# An antibody Fv against a homeodomain-like domain

A lysine sits at the heart of this site, projecting from a helix where the antibody's heavy and light chains meet. The target is a homeodomain-like domain, and the binder is an Fv. All structures and outcomes here come from computation, and no affinity has been measured.

Target sequence: MSNPKHDWYGHAVKQVKKYPDKLIAENTAQSALWMYAINKAIKQTEGMDNGEDRMKAVQLVYFEDRYTIAGAADKLGYAEMTIRRWLSAFANLAGEYAGY

Starting Fv: VH: QVQLQQSDAELVKPGASVKISCKASGYTLTILFIHWAKQKPEQGLEWIGYIIIVSGIAKYNEKFKGKATLTADKSSSTAYMQLNSLTSEDSAVYFCKRDAGYHWGQGTTLTVSS VL: DIQMTQSPASLSVSVGETVTITCRASENINNDLAWYQQKQGKSPQLLVYAAKNLKDGVPSRFSGSGSGTQYSLKINSLQSEDFGSYYCQHDYFFIITFGGGTRLEIK

The predicted pose of the binder on its target:
Amino acid sequence: MSNPKHDWYGHAVKQVKKYPDKLIAENTAQSALWMYAINKAIKQTEGMDNGEDRMKAVQLVYFEDRYTIAGAADKLGYAEMTIRRWLSAFANLAGEYAGY
Amino acid sequence: QVQLQQSDAELVKPGASVKISCKASGYTLTILFIHWAKQKPEQGLEWIGYIIIVSGIAKYNEKFKGKATLTADKSSSTAYMQLNSLTSEDSAVYFCKRDAGYHWGQGTTLTVSS
Amino acid sequence: DIQMTQSPASLSVSVGETVTITCRASENINNDLAWYQQKQGKSPQLLVYAAKNLKDGVPSRFSGSGSGTQYSLKINSLQSEDFGSYYCQHDYFFIITFGGGTRLEIK
Repeated sequence: MSNPKHDWYGHAVKQVKKYPDKLIAENTAQSALWMYAINKAIKQTEGMDNGEDRMKAVQLVYFEDRYTIAGAADKLGYAEMTIRRWLSAFANLAGEYAGY
Repeated sequence: QVQLQQSDAELVKPGASVKISCKASGYTLTILFIHWAKQKPEQGLEWIGYIIIVSGIAKYNEKFKGKATLTADKSSSTAYMQLNSLTSEDSAVYFCKRDAGYHWGQGTTLTVSS
Repeated sequence: DIQMTQSPASLSVSVGETVTITCRASENINNDLAWYQQKQGKSPQLLVYAAKNLKDGVPSRFSGSGSGTQYSLKINSLQSEDFGSYYCQHDYFFIITFGGGTRLEIK
């Protein structure tokens, strides 16, 4: 049985890809909330098993937004499915911390 | 790996100023917030404030307004804290800390002595 | 500003005992609470994040609990290497307040 995607998941990924420079430039109450939510997701993720490598994957694929999942997997030495799961977990954390 | 490298210990006279640095390096995320904290011997930690490196925007604990000035150099990923009008009450170890994550600098010991 | 009240300020105990350290926040901090251990002359080291989550590599005799305004760190079966200082910290919306600290001494 599969879990349905959250309606807001795509929105969370979009916000995560703006971190940090574009969110700072937007300078709104909502962008400030996303800055806080993403920082909280980083703190949570860095405390997990493989936290450093999880954050490297987030950086390569989301923050730098120039690596594919396959490219990040090759660079970090992990299966693509592992990278995909880590990225999804991060975007879900960020969305939940932003109040979704 | 994220590393926060702080400048060396300082021994200064009362009334002087000092500028402590905190350089971020390694496979770091874009460093947004660098916090500073003070710890006197046998005492707890006090939050001084933070600076956002890319914008230079700082926020201070009210207690430290006028004492501390936070600045940053985006190109070197370095935050600075200047402490003015030093007295023996400013003798402490000063730490920098990245907000996103749990990384701390090694501390900079300041001794203010006549 | 959110105040953090940490207790006790100091504690002298024997190896093998169980220790509980508490932090009370003046407002709900929504589990935005960390616990640190600090050895003399060193930077604080993370033990627990988000109130309850043990950092990888921290011995399982450490545990965090609580919610809202009341939080605790428990050390079961104290070992000689556990002495030092302990601090709680919140960082709600980028404002940091530390608890006053607890000095844990081995009797």

Numbering is sequential along each chain. Binder residues are marked heavy-chain or light-chain, and unmarked residues are the target's. The lysine, K43, forms salt bridges with heavy-chain D99 and light-chain D91. Nearby, heavy-chain R98 pairs with E46, and light-chain F93 and F94 rest on Y36. Each round mutates the incumbent, the best design so far, and is judged against it.

## The helix around K43

Round 1 engineers heavy-chain G to F at position 101 and Y to D at position 102 into CDR-H3, and is predicted to preserve binding. The phenylalanine lies against E46, which glycine only grazed, but the aspartate gives up the tyrosine's packing on K43. Light-chain contacts with K40 and G47 also lapse. Gains and losses may cancel, and the starting design stays.

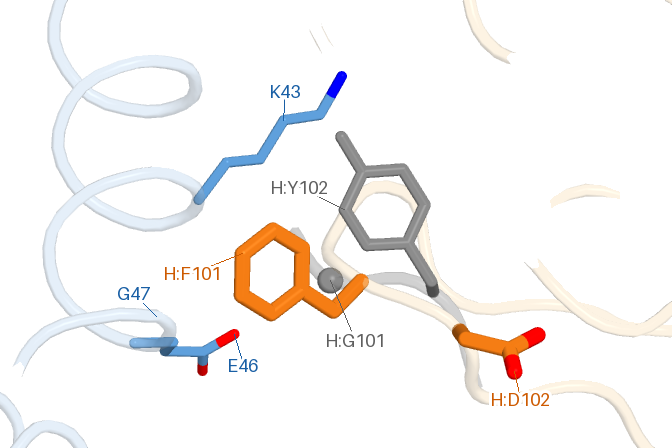
Heavy-chain G to F at position 101 and Y to D at position 102 near K43, E46 and G47, with the old binder laid onto the new pose, old side chains gray, new ones orange and target residues blue. The close-ups each come from a single predicted structure, whose polar contacts are dashed; the text counts only contacts that most of the models share.

In round 2, with heavy-chain L to N at position 32 and light-chain A to I at position 50 included, the binder is expected to far outbind the incumbent. The CDR-H1 position makes no steady contact either way. In CDR-L2, alanine only brushed Q44, whereas isoleucine packs against K40, K43 and Q44. These polar residues have nonpolar stems, and covering them is the likelier source of the gain. Both mutations carry forward.

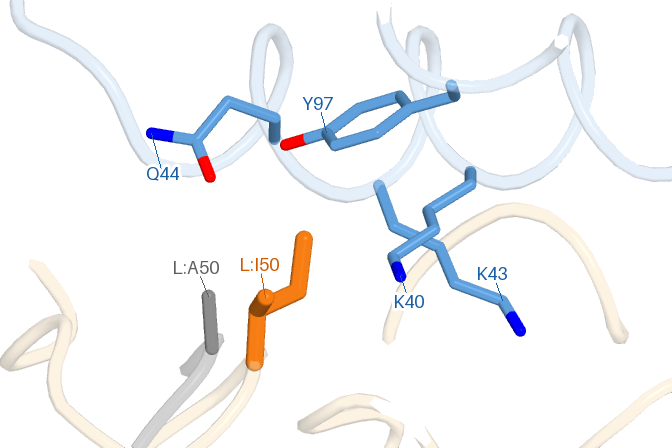
Light-chain A to I at position 50, with K40, K43, Q44 and Y97.

Round 3 makes light-chain Y to M at framework position 49 and F to W at CDR-L3 position 93. The predicted outcome for binding is essentially no change. Methionine still touches G47 but loses the tyrosine's hydrogen bond to that backbone and its packing on K43 and Q44. Tryptophan covers L33 and Y36 as phenylalanine did. Light-chain D56 gains a backbone hydrogen bond to G47, perhaps compensating. Neither mutation is kept.

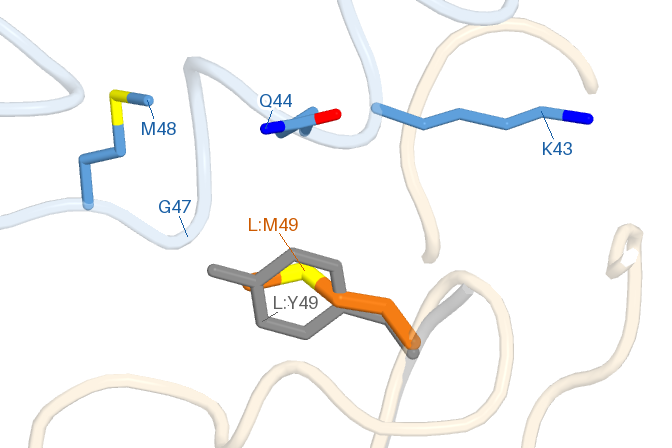
Light-chain Y to M at position 49, with K43, Q44, G47 and M48.

## CDR-H1 and its neighbors

Round 4 swaps in heavy-chain Y to W at position 27 and I to L at position 31, with light-chain D to Y at position 32 and F to L at position 93. Modelled binding is severely impaired, and the set is discarded. No reliable pose emerges, so only the old contacts are known. Light-chain D32 had a salt bridge to K40, which tyrosine cannot supply, and a hydrogen bond to Y36. The replaced aromatics lay on K56 (heavy chain) and on L33 and Y36 (light chain).

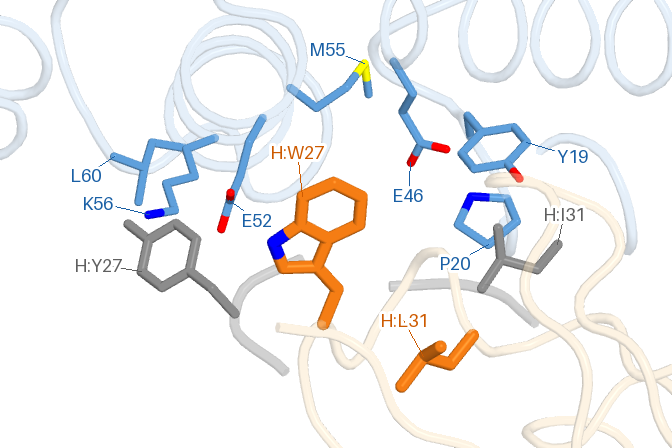
Heavy-chain Y to W at position 27 and I to L at position 31, with Y19, P20, E46, E52, M55, K56 and L60.

Round 5 sets heavy-chain T to I at position 30, N to D at position 32 and V to I at position 54 against the incumbent: stronger, by prediction. Threonine at position 30 only skimmed Y19, while isoleucine packs on P20 and F63 and hydrogen-bonds to Q59 through its backbone. A nonpolar side chain plausibly suits those rings better. Position 32 stays off the target and position 54 remains marginal to D21. All three mutations carry forward.

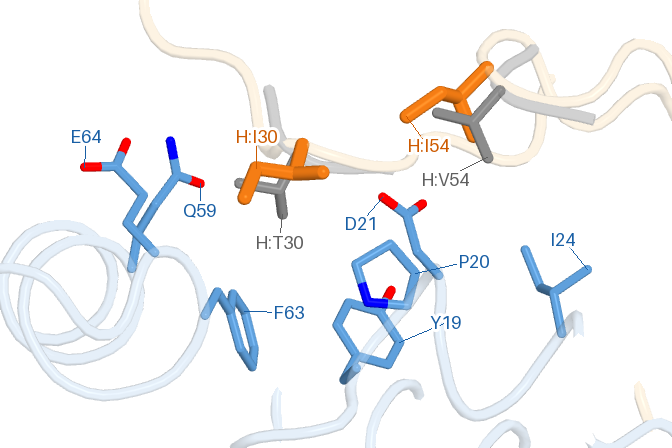
Heavy-chain T to I at position 30 and V to I at position 54, with Y19, P20, D21, I24, Q59, F63 and E64.

Round 6 combines heavy-chain I to T at position 30, F to Y at position 33 and I to P at position 53 with light-chain Y to L at position 92. This variant is predicted to be much the weaker binder and is dropped. Threonine forfeits the F63 and Q59 contacts and scarcely reaches P20, while leucine largely withdraws from Y36. The new tyrosine stays on M35, and position 53 remains out of contact. Thinner packing on both chains is a reasonable explanation.

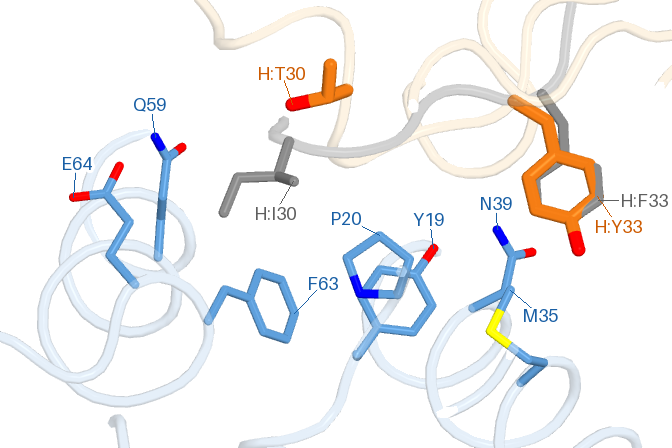
Heavy-chain I to T at position 30 and F to Y at position 33, with Y19, P20, M35, N39, Q59, F63 and E64.

## The light-chain face

Engineered in at round 7, light-chain Y to W at position 49, D to Y at position 91 and F to H at position 93 sharply loosen predicted binding. The complex cannot be placed with confidence, and the incumbent stands. The original residues engaged G47, K43 and the L33–Y36 patch, respectively. Losing the salt bridge to K43 is a natural suspect, although the mutations are not separated.

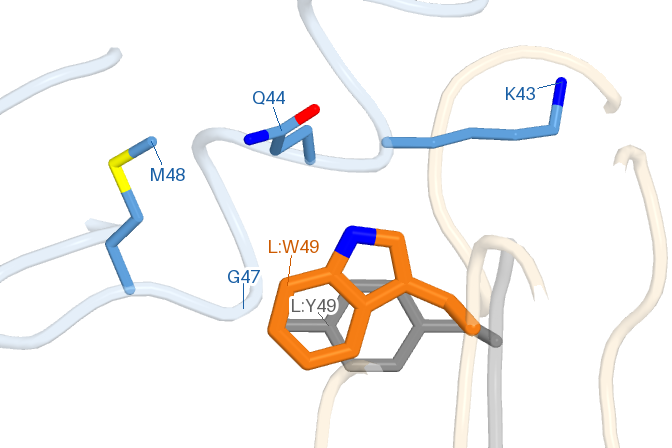
Light-chain Y to W at position 49, with K43, Q44, G47 and M48.

When round 8 includes heavy-chain T to L at position 28 and light-chain I to Y at position 50, the binder is expected to fall far short of the incumbent, which stays. Leucine trades a backbone hydrogen bond to Q59 for packing on M55. Tyrosine retains only a glancing contact with K40, and light-chain hydrogen bonds to K40 and G47 disappear. A rigid ring may fit here less well than a compact branched side chain.

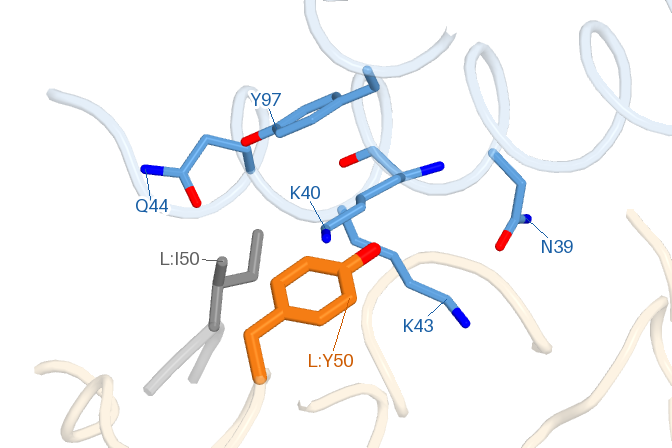
Light-chain I to Y at position 50, with N39, K40, K43, Q44 and Y97.

Round 9 makes heavy-chain Y to S at position 27 and I to L at position 54, plus light-chain D to S at position 32 and N to V at position 53. The computed outcome is a steep decline in binding, and nothing is kept. No dependable pose is found. The serines remove a ring that lay on M55 and K56 and the charge that paired with K40, and valine cannot replace asparagine's hydrogen bond to Q44. Any of these could contribute.

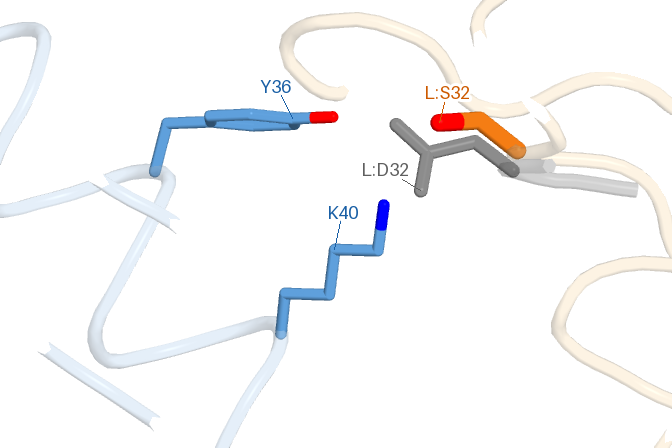
Light-chain D to S at position 32, with Y36 and K40, the variant laid onto the earlier design's pose.

Swapped in at round 10, light-chain Y to I at position 49 and F to L at position 94 impair predicted binding and are rejected. Isoleucine loses G47 and only brushes K43. Leucine keeps N39 but no longer covers M35 and Y36. Since methionine at position 49 was tolerated in round 3, the lost ring at position 94 may matter more, though isoleucine could carry its own cost.

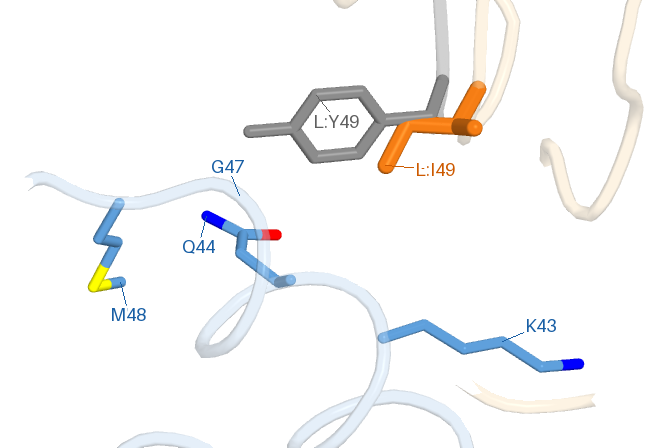
Light-chain Y to I at position 49, with K43, Q44, G47 and M48.

Round 11 sets heavy-chain T to N at position 28, with light-chain Y to F at position 92 and F to V at position 93, against the incumbent: weaker in the model, and not retained. Asparagine loses the backbone hydrogen bond to Q59. Phenylalanine at position 92 still packs on Y36, but valine leaves L33 and hardly reaches Y36. With tryptophan tolerated there earlier, position 93 appears to need a large nonpolar surface.

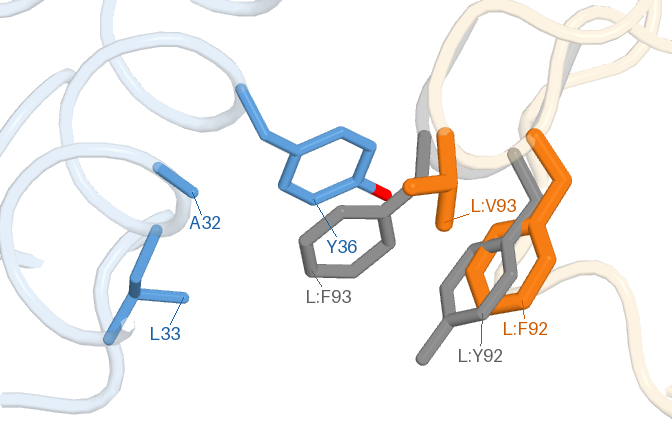
Light-chain F to V at position 93 and Y to F at position 92, with A32, L33 and Y36.

## The heavy-chain loops and CDR-L2

Round 12 brings heavy-chain I to L at position 31 and A to N at position 100. The variant is probably the weaker binder by this prediction, and is set aside. Leucine keeps Y19 but loses P20, while asparagine packs on I42 as alanine did. Heavy-chain T28 and I30 both lose their backbone hydrogen bonds to Q59, suggesting that CDR-H1 seats less well.

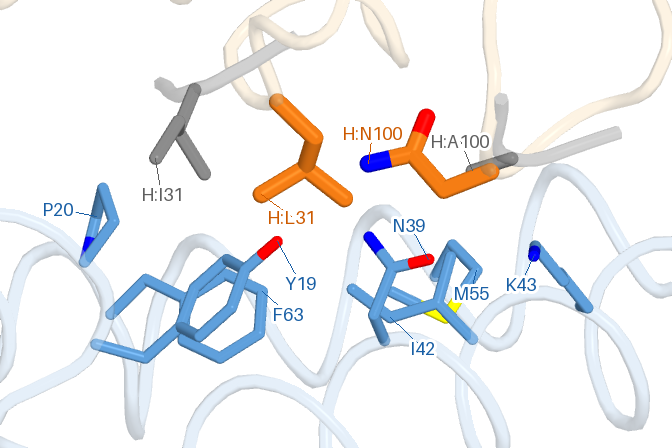
Heavy-chain I to L at position 31 and A to N at position 100, with Y19, P20, N39, I42, K43, M55 and F63.

Engineered in at round 13, heavy-chain T to P at position 28 and light-chain I to W at position 50 greatly loosen modelled binding, so the incumbent remains. Proline, which has no backbone NH, loses the Q59 hydrogen bond, as does heavy-chain I30. Tryptophan keeps K40 and Q44 and reaches Y97 but abandons K43, and light-chain N53 loses its hydrogen bond to Q44. Both aromatics tried at position 50 may be too bulky, though each comes with a mutation at heavy-chain position 28.

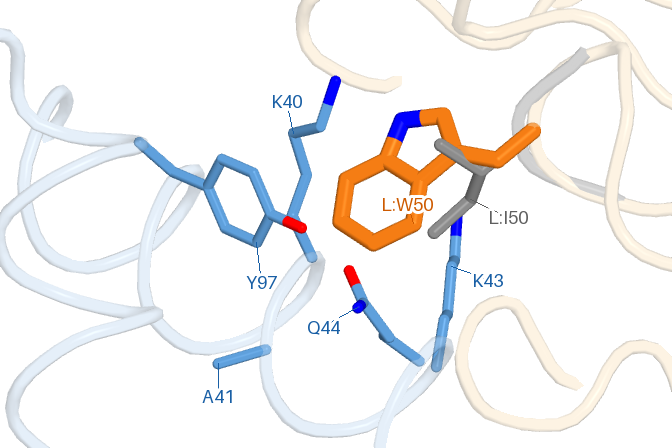
Light-chain I to W at position 50, with K40, A41, K43, Q44 and Y97.

With heavy-chain T to E at position 28 and I to N at position 54 included in round 14, the binder is expected to track the incumbent closely. Glutamate preserves the hydrogen bond to Q59, which uses the backbone, and asparagine stays at the fringe of D21. Neither side chain appears to do much at the interface, and neither is adopted.

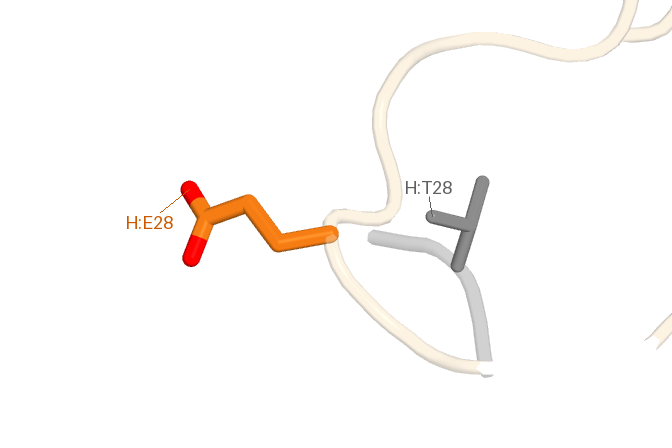
Heavy-chain T to E at position 28, with the old binder laid onto the new pose and no target residue near enough to draw.

Round 15 makes heavy-chain I to D at position 54 and Y to P at position 102. Predicted binding declines, and both are dropped. Aspartate puts a negative charge beside D21, where neutral asparagine was tolerated, so repulsion is plausible. Proline loses the packing on K43. Round 1 absorbed that loss, albeit with a new contact alongside, but proline may also distort CDR-H3.

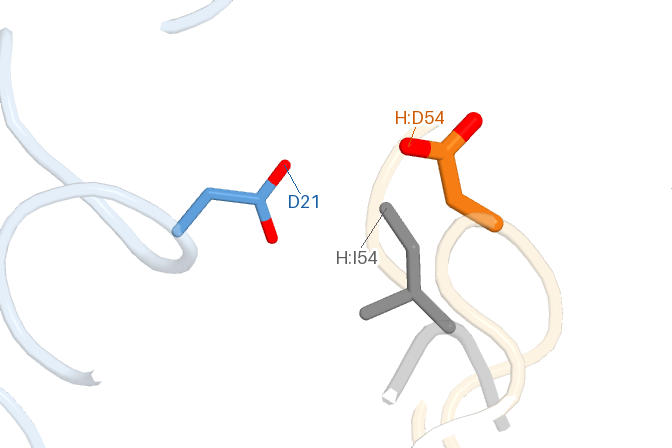
Heavy-chain I to D at position 54, with D21.

Swapped in at round 16, heavy-chain I to V at position 31, F to W at position 33, I to L at position 53 and A to T at position 58 greatly boost predicted binding. Valine keeps Y19 and P20 and adds F63. Tryptophan stays on M35 and gains a hydrogen bond to Y19, presumably through its indole NH. Heavy-chain Y27 and L29 also pack more widely, although heavy-chain T28 loses its Q59 bond. The CDR-H2 positions make no steady contact, so a better-seated CDR-H1 is the likely explanation. All four mutations carry forward.

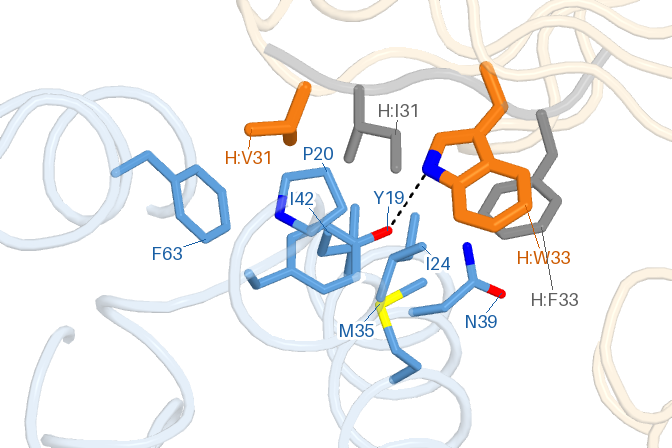
Heavy-chain I to V at position 31 and F to W at position 33, with Y19, P20, I24, M35, N39, I42 and F63.

Round 17 sets heavy-chain I to T at position 30 and Y to A at position 102, with light-chain I to A at position 50, against the incumbent: far weaker, as computed, and rejected. Threonine loses its hold on Q59 and F63, and neither alanine makes steady contact. Light-chain D32 releases Y36 and shifts its salt bridge from K40 to K43. The result is consistent with both isoleucines mattering, without isolating either.

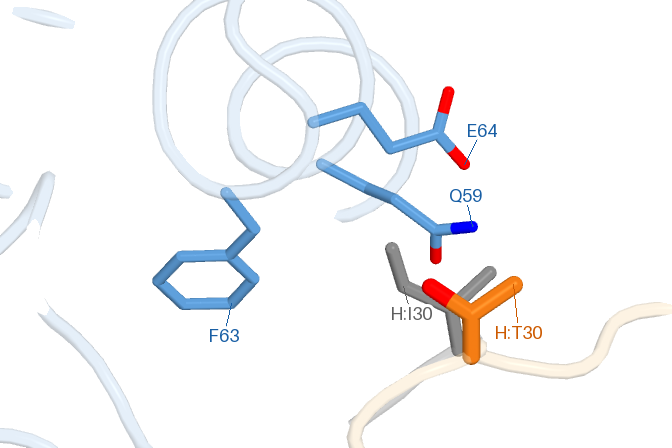
Heavy-chain I to T at position 30, with Q59, F63 and E64.

## What the target wants

The round 16 design is the best overall, with a confidently modelled interface and predicted binding far above the start.

Final Fv: VH: QVQLQQSDAELVKPGASVKISCKASGYTLIVDWIHWAKQKPEQGLEWIGYIILISGITKYNEKFKGKATLTADKSSSTAYMQLNSLTSEDSAVYFCKRDAGYHWGQGTTLTVSS VL: DIQMTQSPASLSVSVGETVTITCRASENINNDLAWYQQKQGKSPQLLVYIAKNLKDGVPSRFSGSGSGTQYSLKINSLQSEDFGSYYCQHDYFFIITFGGGTRLEIK

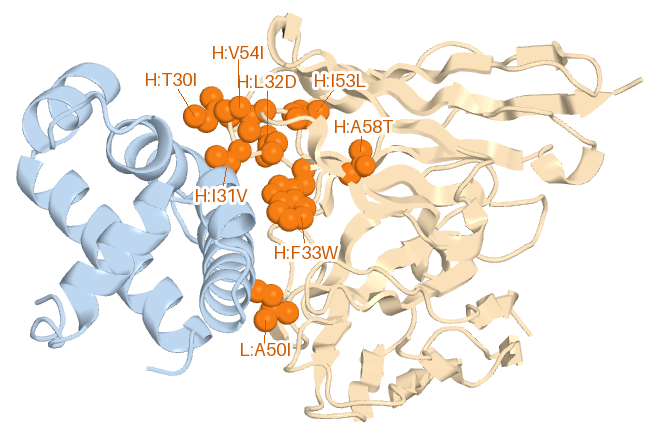
The whole final complex, with the target pale blue, the binder pale orange and side chains that differ from the start as orange spheres.

The predictions favor a charged core surrounded by close packing, though every preference is inferred from mutations made in combination. The core keeps heavy-chain D99 and light-chain D91 on K43, light-chain D32 on K40 and heavy-chain R98 on E46. Light-chain position 50 favors a branched aliphatic, isoleucine, across K40, K43 and Q44, flanked by hydrogen bonds from light-chain Y49 and N53. Light-chain positions 92 to 94 favor aromatics around Y36.

In CDR-H1, the models favor heavy-chain I30 and V31 against the surface formed by Y19, P20, Q59 and F63. Heavy-chain W33 adds a large ring with a hydrogen-bond donor, and heavy-chain Y27 spans E46, E52 and K56. Heavy-chain positions 28 and 54 tolerate some polar substitutions.

The predictions argue against removing the light-chain aspartates, shrinking the CDR-L3 rings, placing alanine or an aromatic at light-chain position 50, returning heavy-chain position 30 to threonine, or putting a negative charge beside the target's D21.